User: Which surface of the target, a universal stress protein from Actinomycetota, does this nanobody cover?

Target: MPFERILVAVDGSESSNRALAKALELASLTGAELHALAVEGPLPAYAATVGEVDEVKREKDAFFRRLASGVRARADAAGVPIAVDIRPGHAAELIVRVAAERGADLIVLGRRGHFLRDHLLGSTADRVTESADCPVMIVK

Starting nanobody: EVQLVESGGGLVQAGESLRLSCAASGSSISGLWVGWYRQPPGKQREGVAAINTDGKPNYAESVKGRFAISKANAKNTVYLQMNSLRPEDTAVYYCKVLVGDIFYWGQGTQVTVSS

Here is the predicted structure of the unmutated complex.
Amino acid sequence: MPFERILVAVDGSESSNRALAKALELASLTGAELHALAVEGPLPAYAATVGEVDEVKREKDAFFRRLASGVRARADAAGVPIAVDIRPGHAAELIVRVAAERGADLIVLGRRGHFLRDHLLGSTADRVTESADCPVMIVK
Amino acid sequence: EVQLVESGGGLVQAGESLRLSCAASGSSISGLWVGWYRQPPGKQREGVAAINTDGKPNYAESVKGRFAISKANAKNTVYLQMNSLRPEDTAVYYCKVLVGDIFYWGQGTQVTVSS
């Protein structure tokens, strides 16, 4: 059966951009609802003061707003509607949870993400694959 | 609450034309992505035509040159003009709108094209 609700995880990396491109193609071909999820990670443990916390938060908010704008612009250029969701949390857990909440029947991920270069996760794809109740497509 | 109501479906002979309407309420569709999808009998739902947020239309290859999507902002209504209909165009036709980050679908209208 073709997919009806697709969740794609995005972080602005080239790997996630290729995943987004594939998800847009699938949504165009199948008519699936396409949801993009951007995961906003926790603040660094060493952000020790209220001033440092506020500054880091503002920078992350700006980054994710730009990411969401870019995702929407790419979807518009492709003629595909996309709903964009930014949520705080740990990537693999949140991807699986949001997929369940949205009733996603396909999760699309890039092989490596913007944050994966910082030791984050060759394991995000593994963890999502292990935990998800629906097919997972990993785009190289 | 956003609601979409399709109309204009029916039974026609191959080669004839039909115009579908999708009346929206609860939100203006001006500046929004709007689209038409169809589900042929026993087959998967597929995209047919859409108007992007910038007003540019796009079409599935199978209907390009035969179908035309348009939007009447004053009536808050989306149209699908279907010309040169073929038996393979037989389907339930749905309209779809993205308002904010929520997708809304209409109830569907049946189009049947006899040979």

Model: The modeled site takes in two helix ends, the loops leaving them, the adjoining strands and the N-terminus. Every structure here is computed, so each effect on binding is a prediction, not a measurement. Numbering runs sequentially along each chain, with no antibody scheme.

User: What does D101Q, in CDR3, do?

Model: Predicted binding is stronger, and this variant becomes the current lead. The starting nanobody has no reliable placement on the target. With Gln101 it settles: the new residue hydrogen-bonds to the target's Val84 backbone and Arg102, and rests against Val84 and Asp85. Removing a negative charge near Asp85 may help, though there is no dependable earlier structure for comparison.

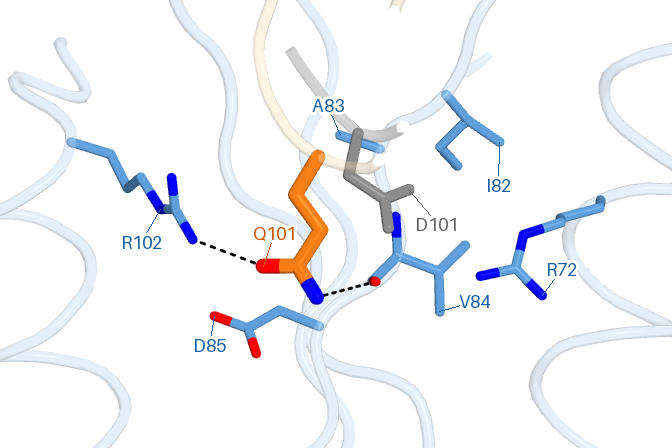
D101Q near the target's Val84, Asp85 and Arg102, with the old side chain gray, the new one orange and target residues blue. Each close-up shows one of several predicted models, with close polar atoms joined by dashes; only those that persist from model to model count as bonds in the text.

User: And N52L in CDR2 with L98I in CDR3?

Model: The variant comes out far behind in the prediction, with no trustworthy docking. In the current lead, Asn52 hydrogen-bonds to the backbone of the target's Asp76, and Leu98 lies against its Pro81, Ile82 and Ala83. A leucine side chain cannot make that bond, and isoleucine branches closer to the backbone. Either replacement could be responsible.

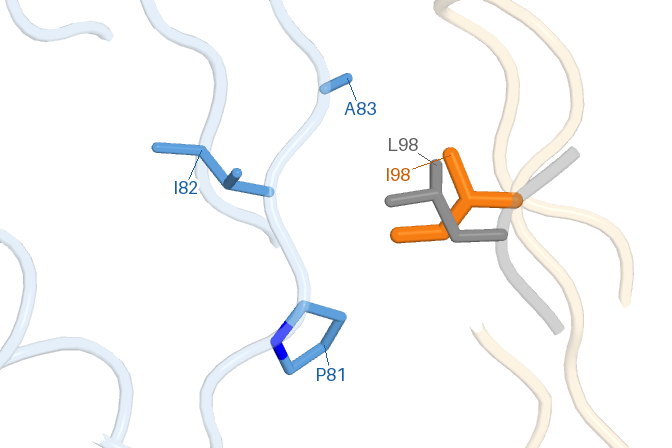
L98I beside the target's Pro81, Ile82 and Ala83.

User: What about D54N in CDR2 plus K96T, just before CDR3?

Model: The modeled interaction gets stronger, so both carry forward. Position 54 only grazes the target's Asp76, before and after. Lys96 brushes the target's Gly31, Ala32 and Glu33, while Thr96 makes no lasting contact.

Elsewhere, the nanobody's Arg45 gains a hydrogen bond to the Gly31 backbone, Asn52 and Thr53 lose theirs to Asp76, and Gln101 stops leaning on Val84. Less repulsion from Asp76 or more room near Gly31 could explain the gain, but neither replacement is isolated.

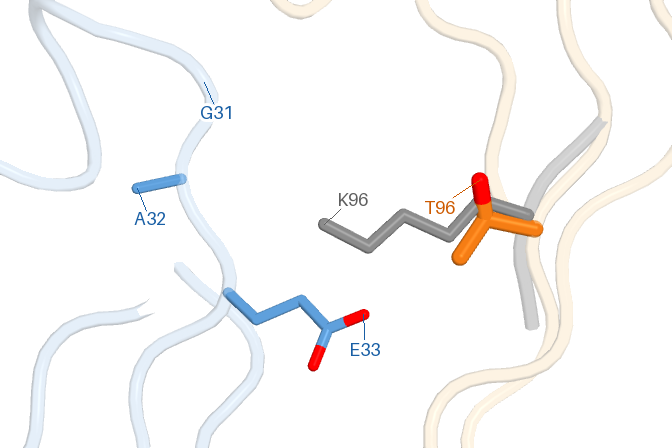
K96T next to the target's Gly31, Ala32 and Glu33.

User: How does Q101W fare?

Model: Predicted binding is much weaker. Gln101 touches the target's Asp85 and hydrogen-bonds to its Arg102, whereas the tryptophan variant finds no convincing position. A bulky ring probably suits this charged patch less than a slimmer polar group does.

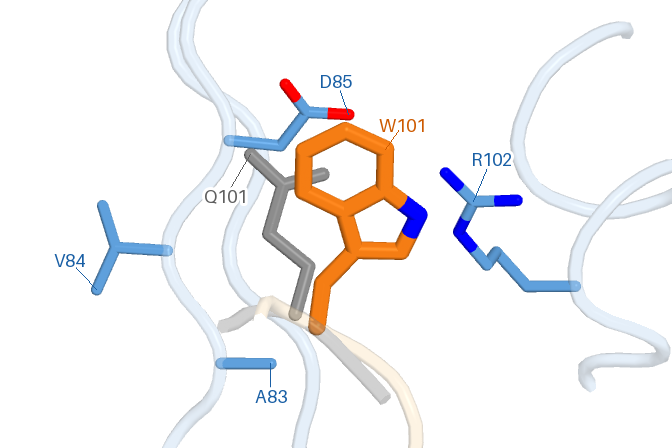
Q101W near the target's Ala83, Val84, Asp85 and Arg102.

User: What happens with L98W?

Model: It is far inferior by the score. Leu98 sits against the target's Ile82 and Ala83, and with tryptophan the nanobody's placement becomes uncertain. Both side chains are hydrophobic, so size or shape is the likelier problem.

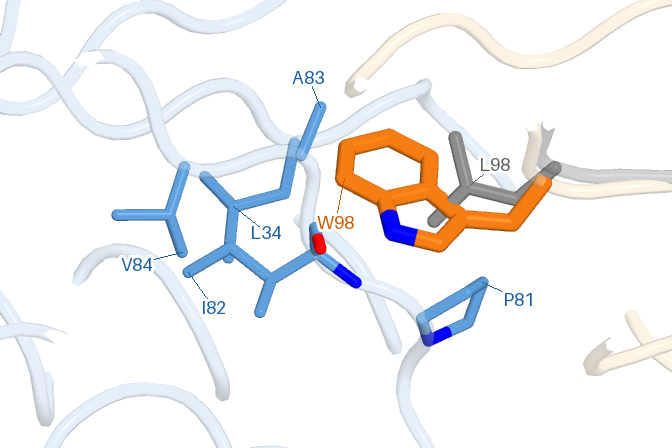
L98W by the target's Pro81, Ile82 and Ala83, with the variant overlaid on the earlier design's pose.

User: And N54R?

Model: This one comes out behind in the prediction. Asn54 hardly reaches the target's Asp76, while Arg54 forms a salt bridge with it, so the contacts don't explain the loss. An exposed ion pair may fail to repay the cost of shedding water and immobilizing a long side chain.

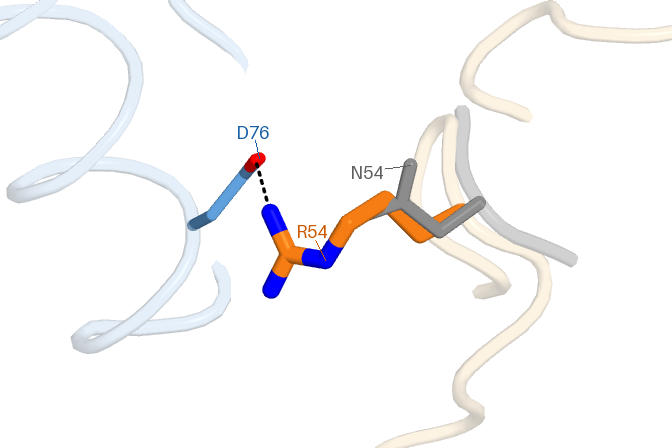
N54R and the target's Asp76.

User: What if W33V in CDR1, N58D in CDR2, and Q101F and F103L in CDR3 come together?

Model: The modeled interaction gets far weaker, and no clear binding mode remains. In the current lead, Trp33 rests on the target's Pro81, Asn58 skims Gly79, Gln101 meets Asp85 and Arg102, and Phe103 covers Glu33, His35 and Pro81. The variant removes two aromatic contacts and a polar partner while adding a charge, so the blame cannot be apportioned.

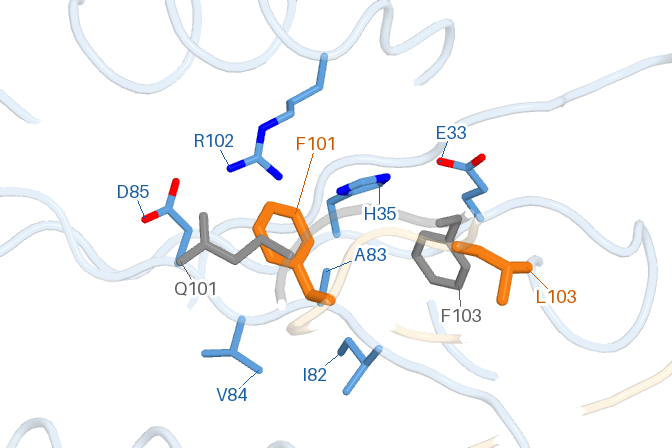
Q101F and F103L near the target's Glu33, His35, Asp85 and Arg102, with the variant superimposed on the earlier design's pose.

User: How about N54F, N58D, L98F and F103W?

Model: By the score this variant is greatly inferior, and it cannot be placed with confidence. The two asparagines make only glancing contact with the target's Asp76 and Gly79. Leu98 and Phe103, however, lie directly on its strands, so enlarging both may crowd the interface. That is only an inference with four simultaneous replacements.

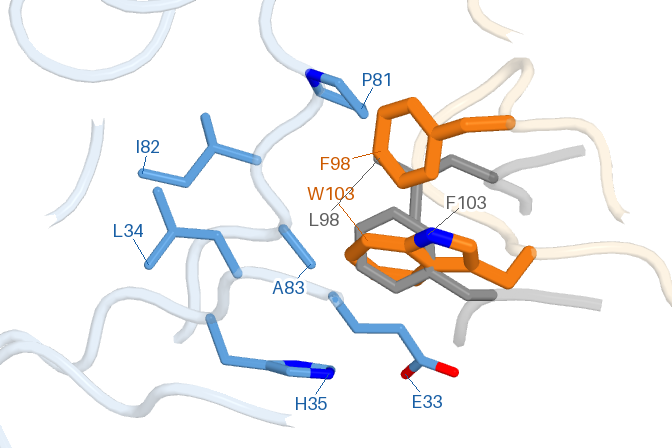
F103W and L98F near the target's Glu33, His35, Pro81 and Ile82.

User: What does F103Y do alone?

Model: Predicted binding is weaker. Tyr103 keeps phenylalanine's contacts with the target's Glu33, His35 and Pro81, adds Leu34, and hydrogen-bonds to the backbones of Leu34 and Pro81. The extra contacts don't account for the result. Perhaps burying the hydroxyl costs more than those bonds return.

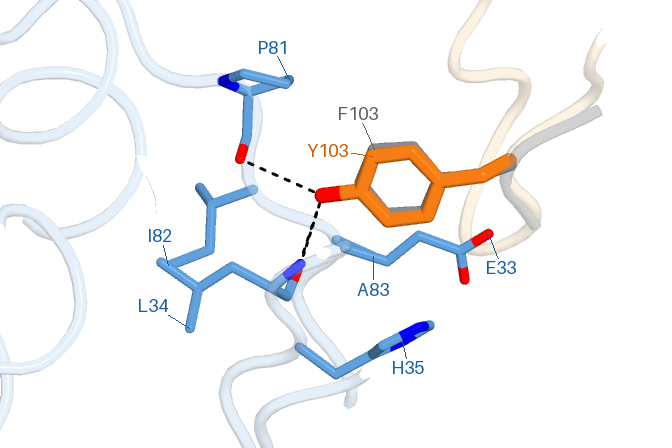
F103Y among the target's Glu33, Leu34, His35 and Pro81.

User: And S30A in CDR1, P57L in CDR2, and G100D and Q101D in CDR3?

Model: The variant comes out ahead in the prediction and becomes the current lead. Nanobody positions 30, 57 and 100 have no persistent target contact either way. Asp101 trades glutamine's contacts with Asp85 and Arg102 for a salt bridge to the target's Arg72, a hydrogen bond to the Val84 backbone, and contact with Ala83 and Val84. Meanwhile the nanobody's Leu98 loses touch with Ala83.

The salt bridge is a plausible contributor, but the starting nanobody also has Asp101 and does not dock reliably. Its value apparently depends on the other replacements, which might alter the loop shapes.

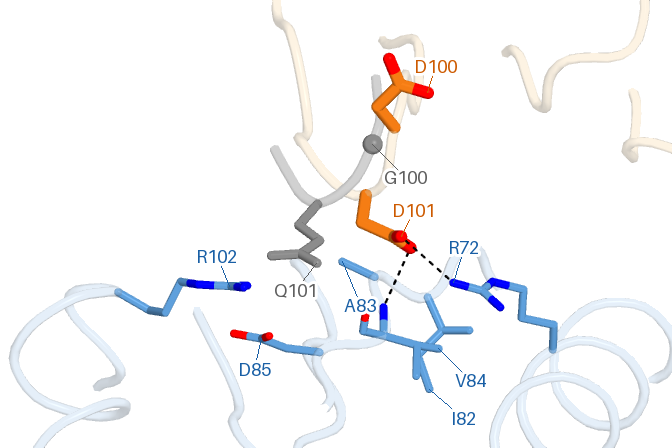
Q101D and G100D near the target's Arg72, Ala83 and Val84.

User: What comes of N58F?

Model: The modeled interaction gets stronger, and Phe58 joins the current lead. Where asparagine only skims the target's Gly79, the ring lies across Ala77, Ala78 and Gly79. These small residues at the helix end probably leave room for a flat hydrophobic group. The nanobody also gains hydrogen bonds from Trp33 to the Gly79 backbone, from Gln44 to the Phe3 backbone, and from the Thr53 backbone to Asp76.

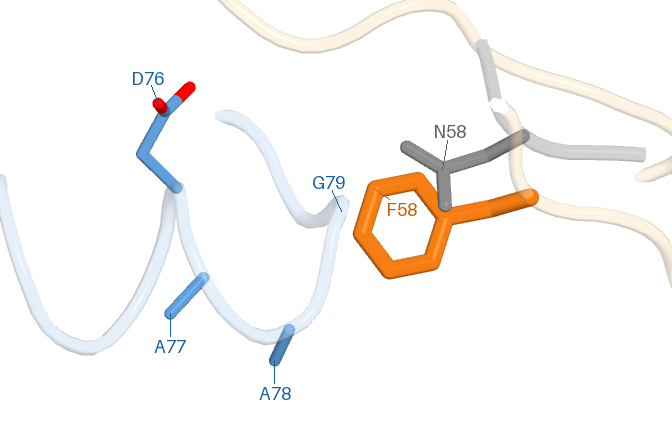
N58F against the target's Ala77, Ala78 and Gly79.

User: Does T53S, in CDR2, change anything?

Model: Predicted binding is about the same, so Thr53 stays. In the current lead, it hydrogen-bonds to the target's Asp76 through both backbone and side chain, and also nestles against it. Serine keeps the bonds and loses the packing, which suggests the methyl group adds little.

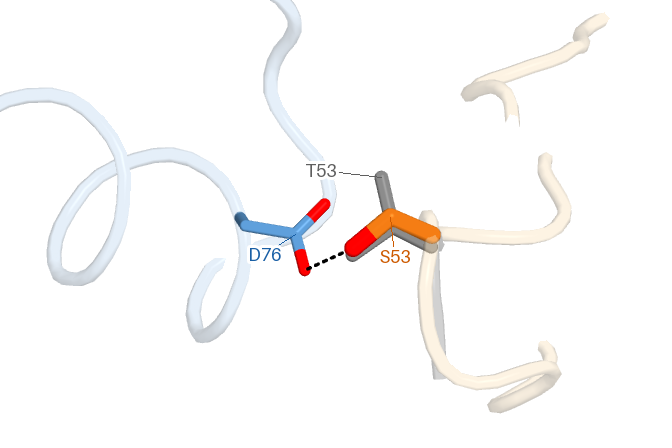
T53S beside the target's Asp76.

User: And N54I?

Model: It comes out roughly level in the prediction, and Asn54 is kept. Both residues make only marginal contact with the target's Asp76, which may be why a polar and a hydrophobic side chain are interchangeable here.

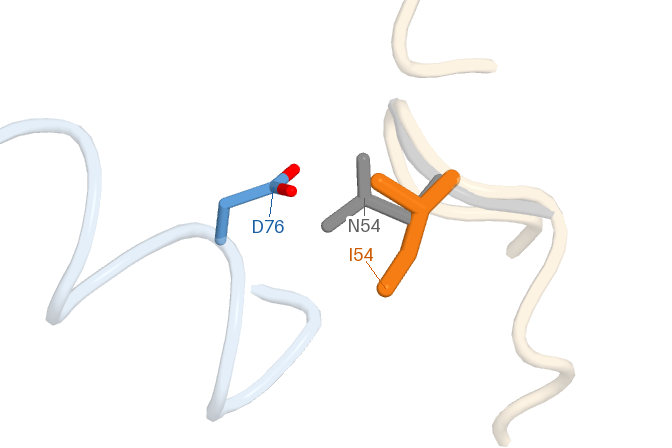
N54I near the target's Asp76.

User: What about A50I, T53D and N54G in CDR2, with F103L?

Model: Predicted binding is far weaker, and the docking becomes unreliable. Ala50 and Asn54 only brush the target, at Gly79 and Asp76. Thr53 is a real partner of Asp76, and aspartate there could set two negative charges together. Leucine also removes the ring that covers the target's Glu33, Leu34, His35 and Pro81. Both are plausible causes, but neither is tested separately.

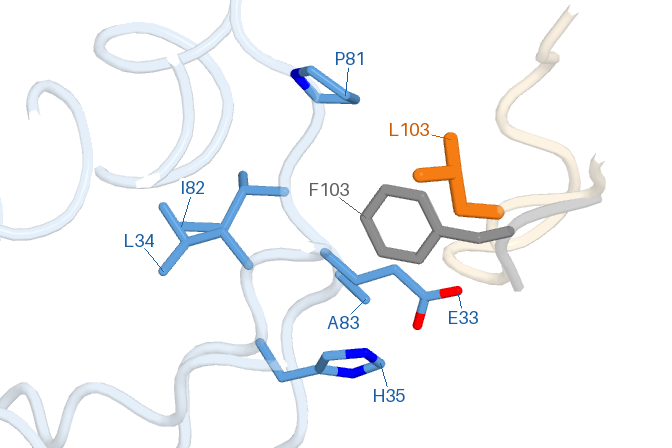
F103L near the target's Glu33, Leu34, His35 and Pro81, with the variant laid over the earlier design's pose.

User: How does F103W do by itself?

Model: It falls far behind in the prediction. Trp103 retains phenylalanine's contacts with the target's Glu33, Leu34, His35 and Pro81, and extends to Ile82 and Ala83. The contacts give no reason for the drop, but the tyrosine result also fits a space that tolerates little beyond a phenyl ring.

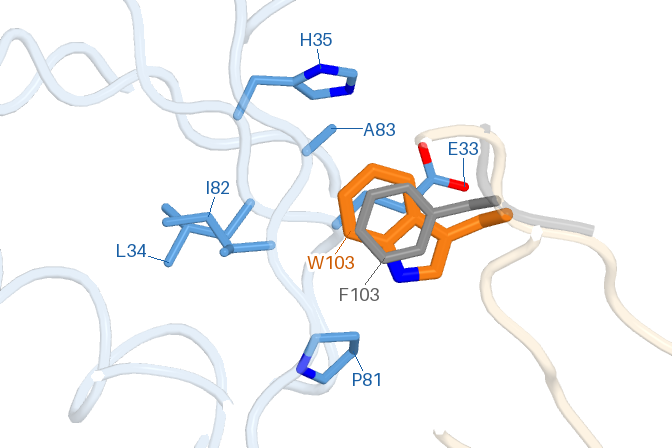
F103W among the target's Glu33, Leu34, His35, Pro81, Ile82 and Ala83.

User: Which design is best overall?

Model: The N58F variant, which differs from the start by S30A, D54N, P57L, N58F, K96T and G100D. Its predicted binding is far stronger than the starting nanobody's, and its interface is modeled with confidence.

Final nanobody: EVQLVESGGGLVQAGESLRLSCAASGSSIAGLWVGWYRQPPGKQREGVAAINTNGKLFYAESVKGRFAISKANAKNTVYLQMNSLRPEDTAVYYCTVLVDDIFYWGQGTQVTVSS

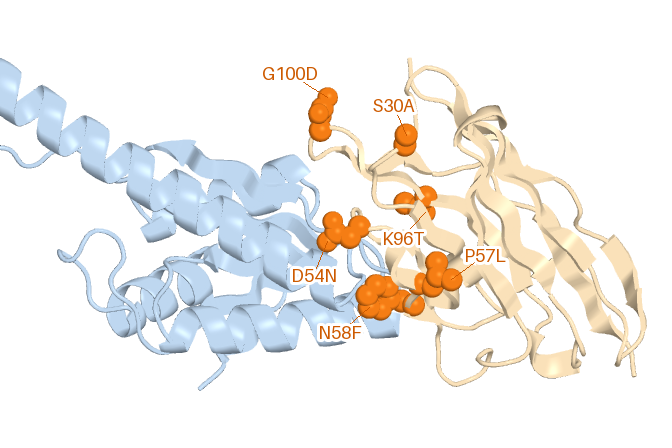
The whole final complex, with the target pale blue, the nanobody pale orange and side chains that differ from the start as orange spheres.

User: So what does this target want from a binder?

Model: The predictions favor a hydrophobic core with polar edges. In the core, the nanobody has Phe103 over the target's Glu33, Leu34, His35 and Pro81, Leu98 against Pro81 and Ile82, and Trp33 on Pro81. Phe58 adds an aromatic face over the target's Ala77 to Gly79.

At the edges, nanobody position 53 suits a small hydroxyl side chain, which joins Asn52 in hydrogen-bonding to the target's Asp76. Position 101 favors a polar residue: glutamine or, in a suitable background, aspartate paired with the target's Arg72. The framework contributes too, though these residues are never varied: Tyr37 and Arg45 meet the target's Gly31, Gln44 reaches its N-terminus and Thr30, and Trp105 meets Glu33.

The predictions argue against tryptophan at 98, 101 or 103, tyrosine at 103 and arginine at 54. Here, an extra hydrogen bond, salt bridge or broader contact does not by itself make a better design.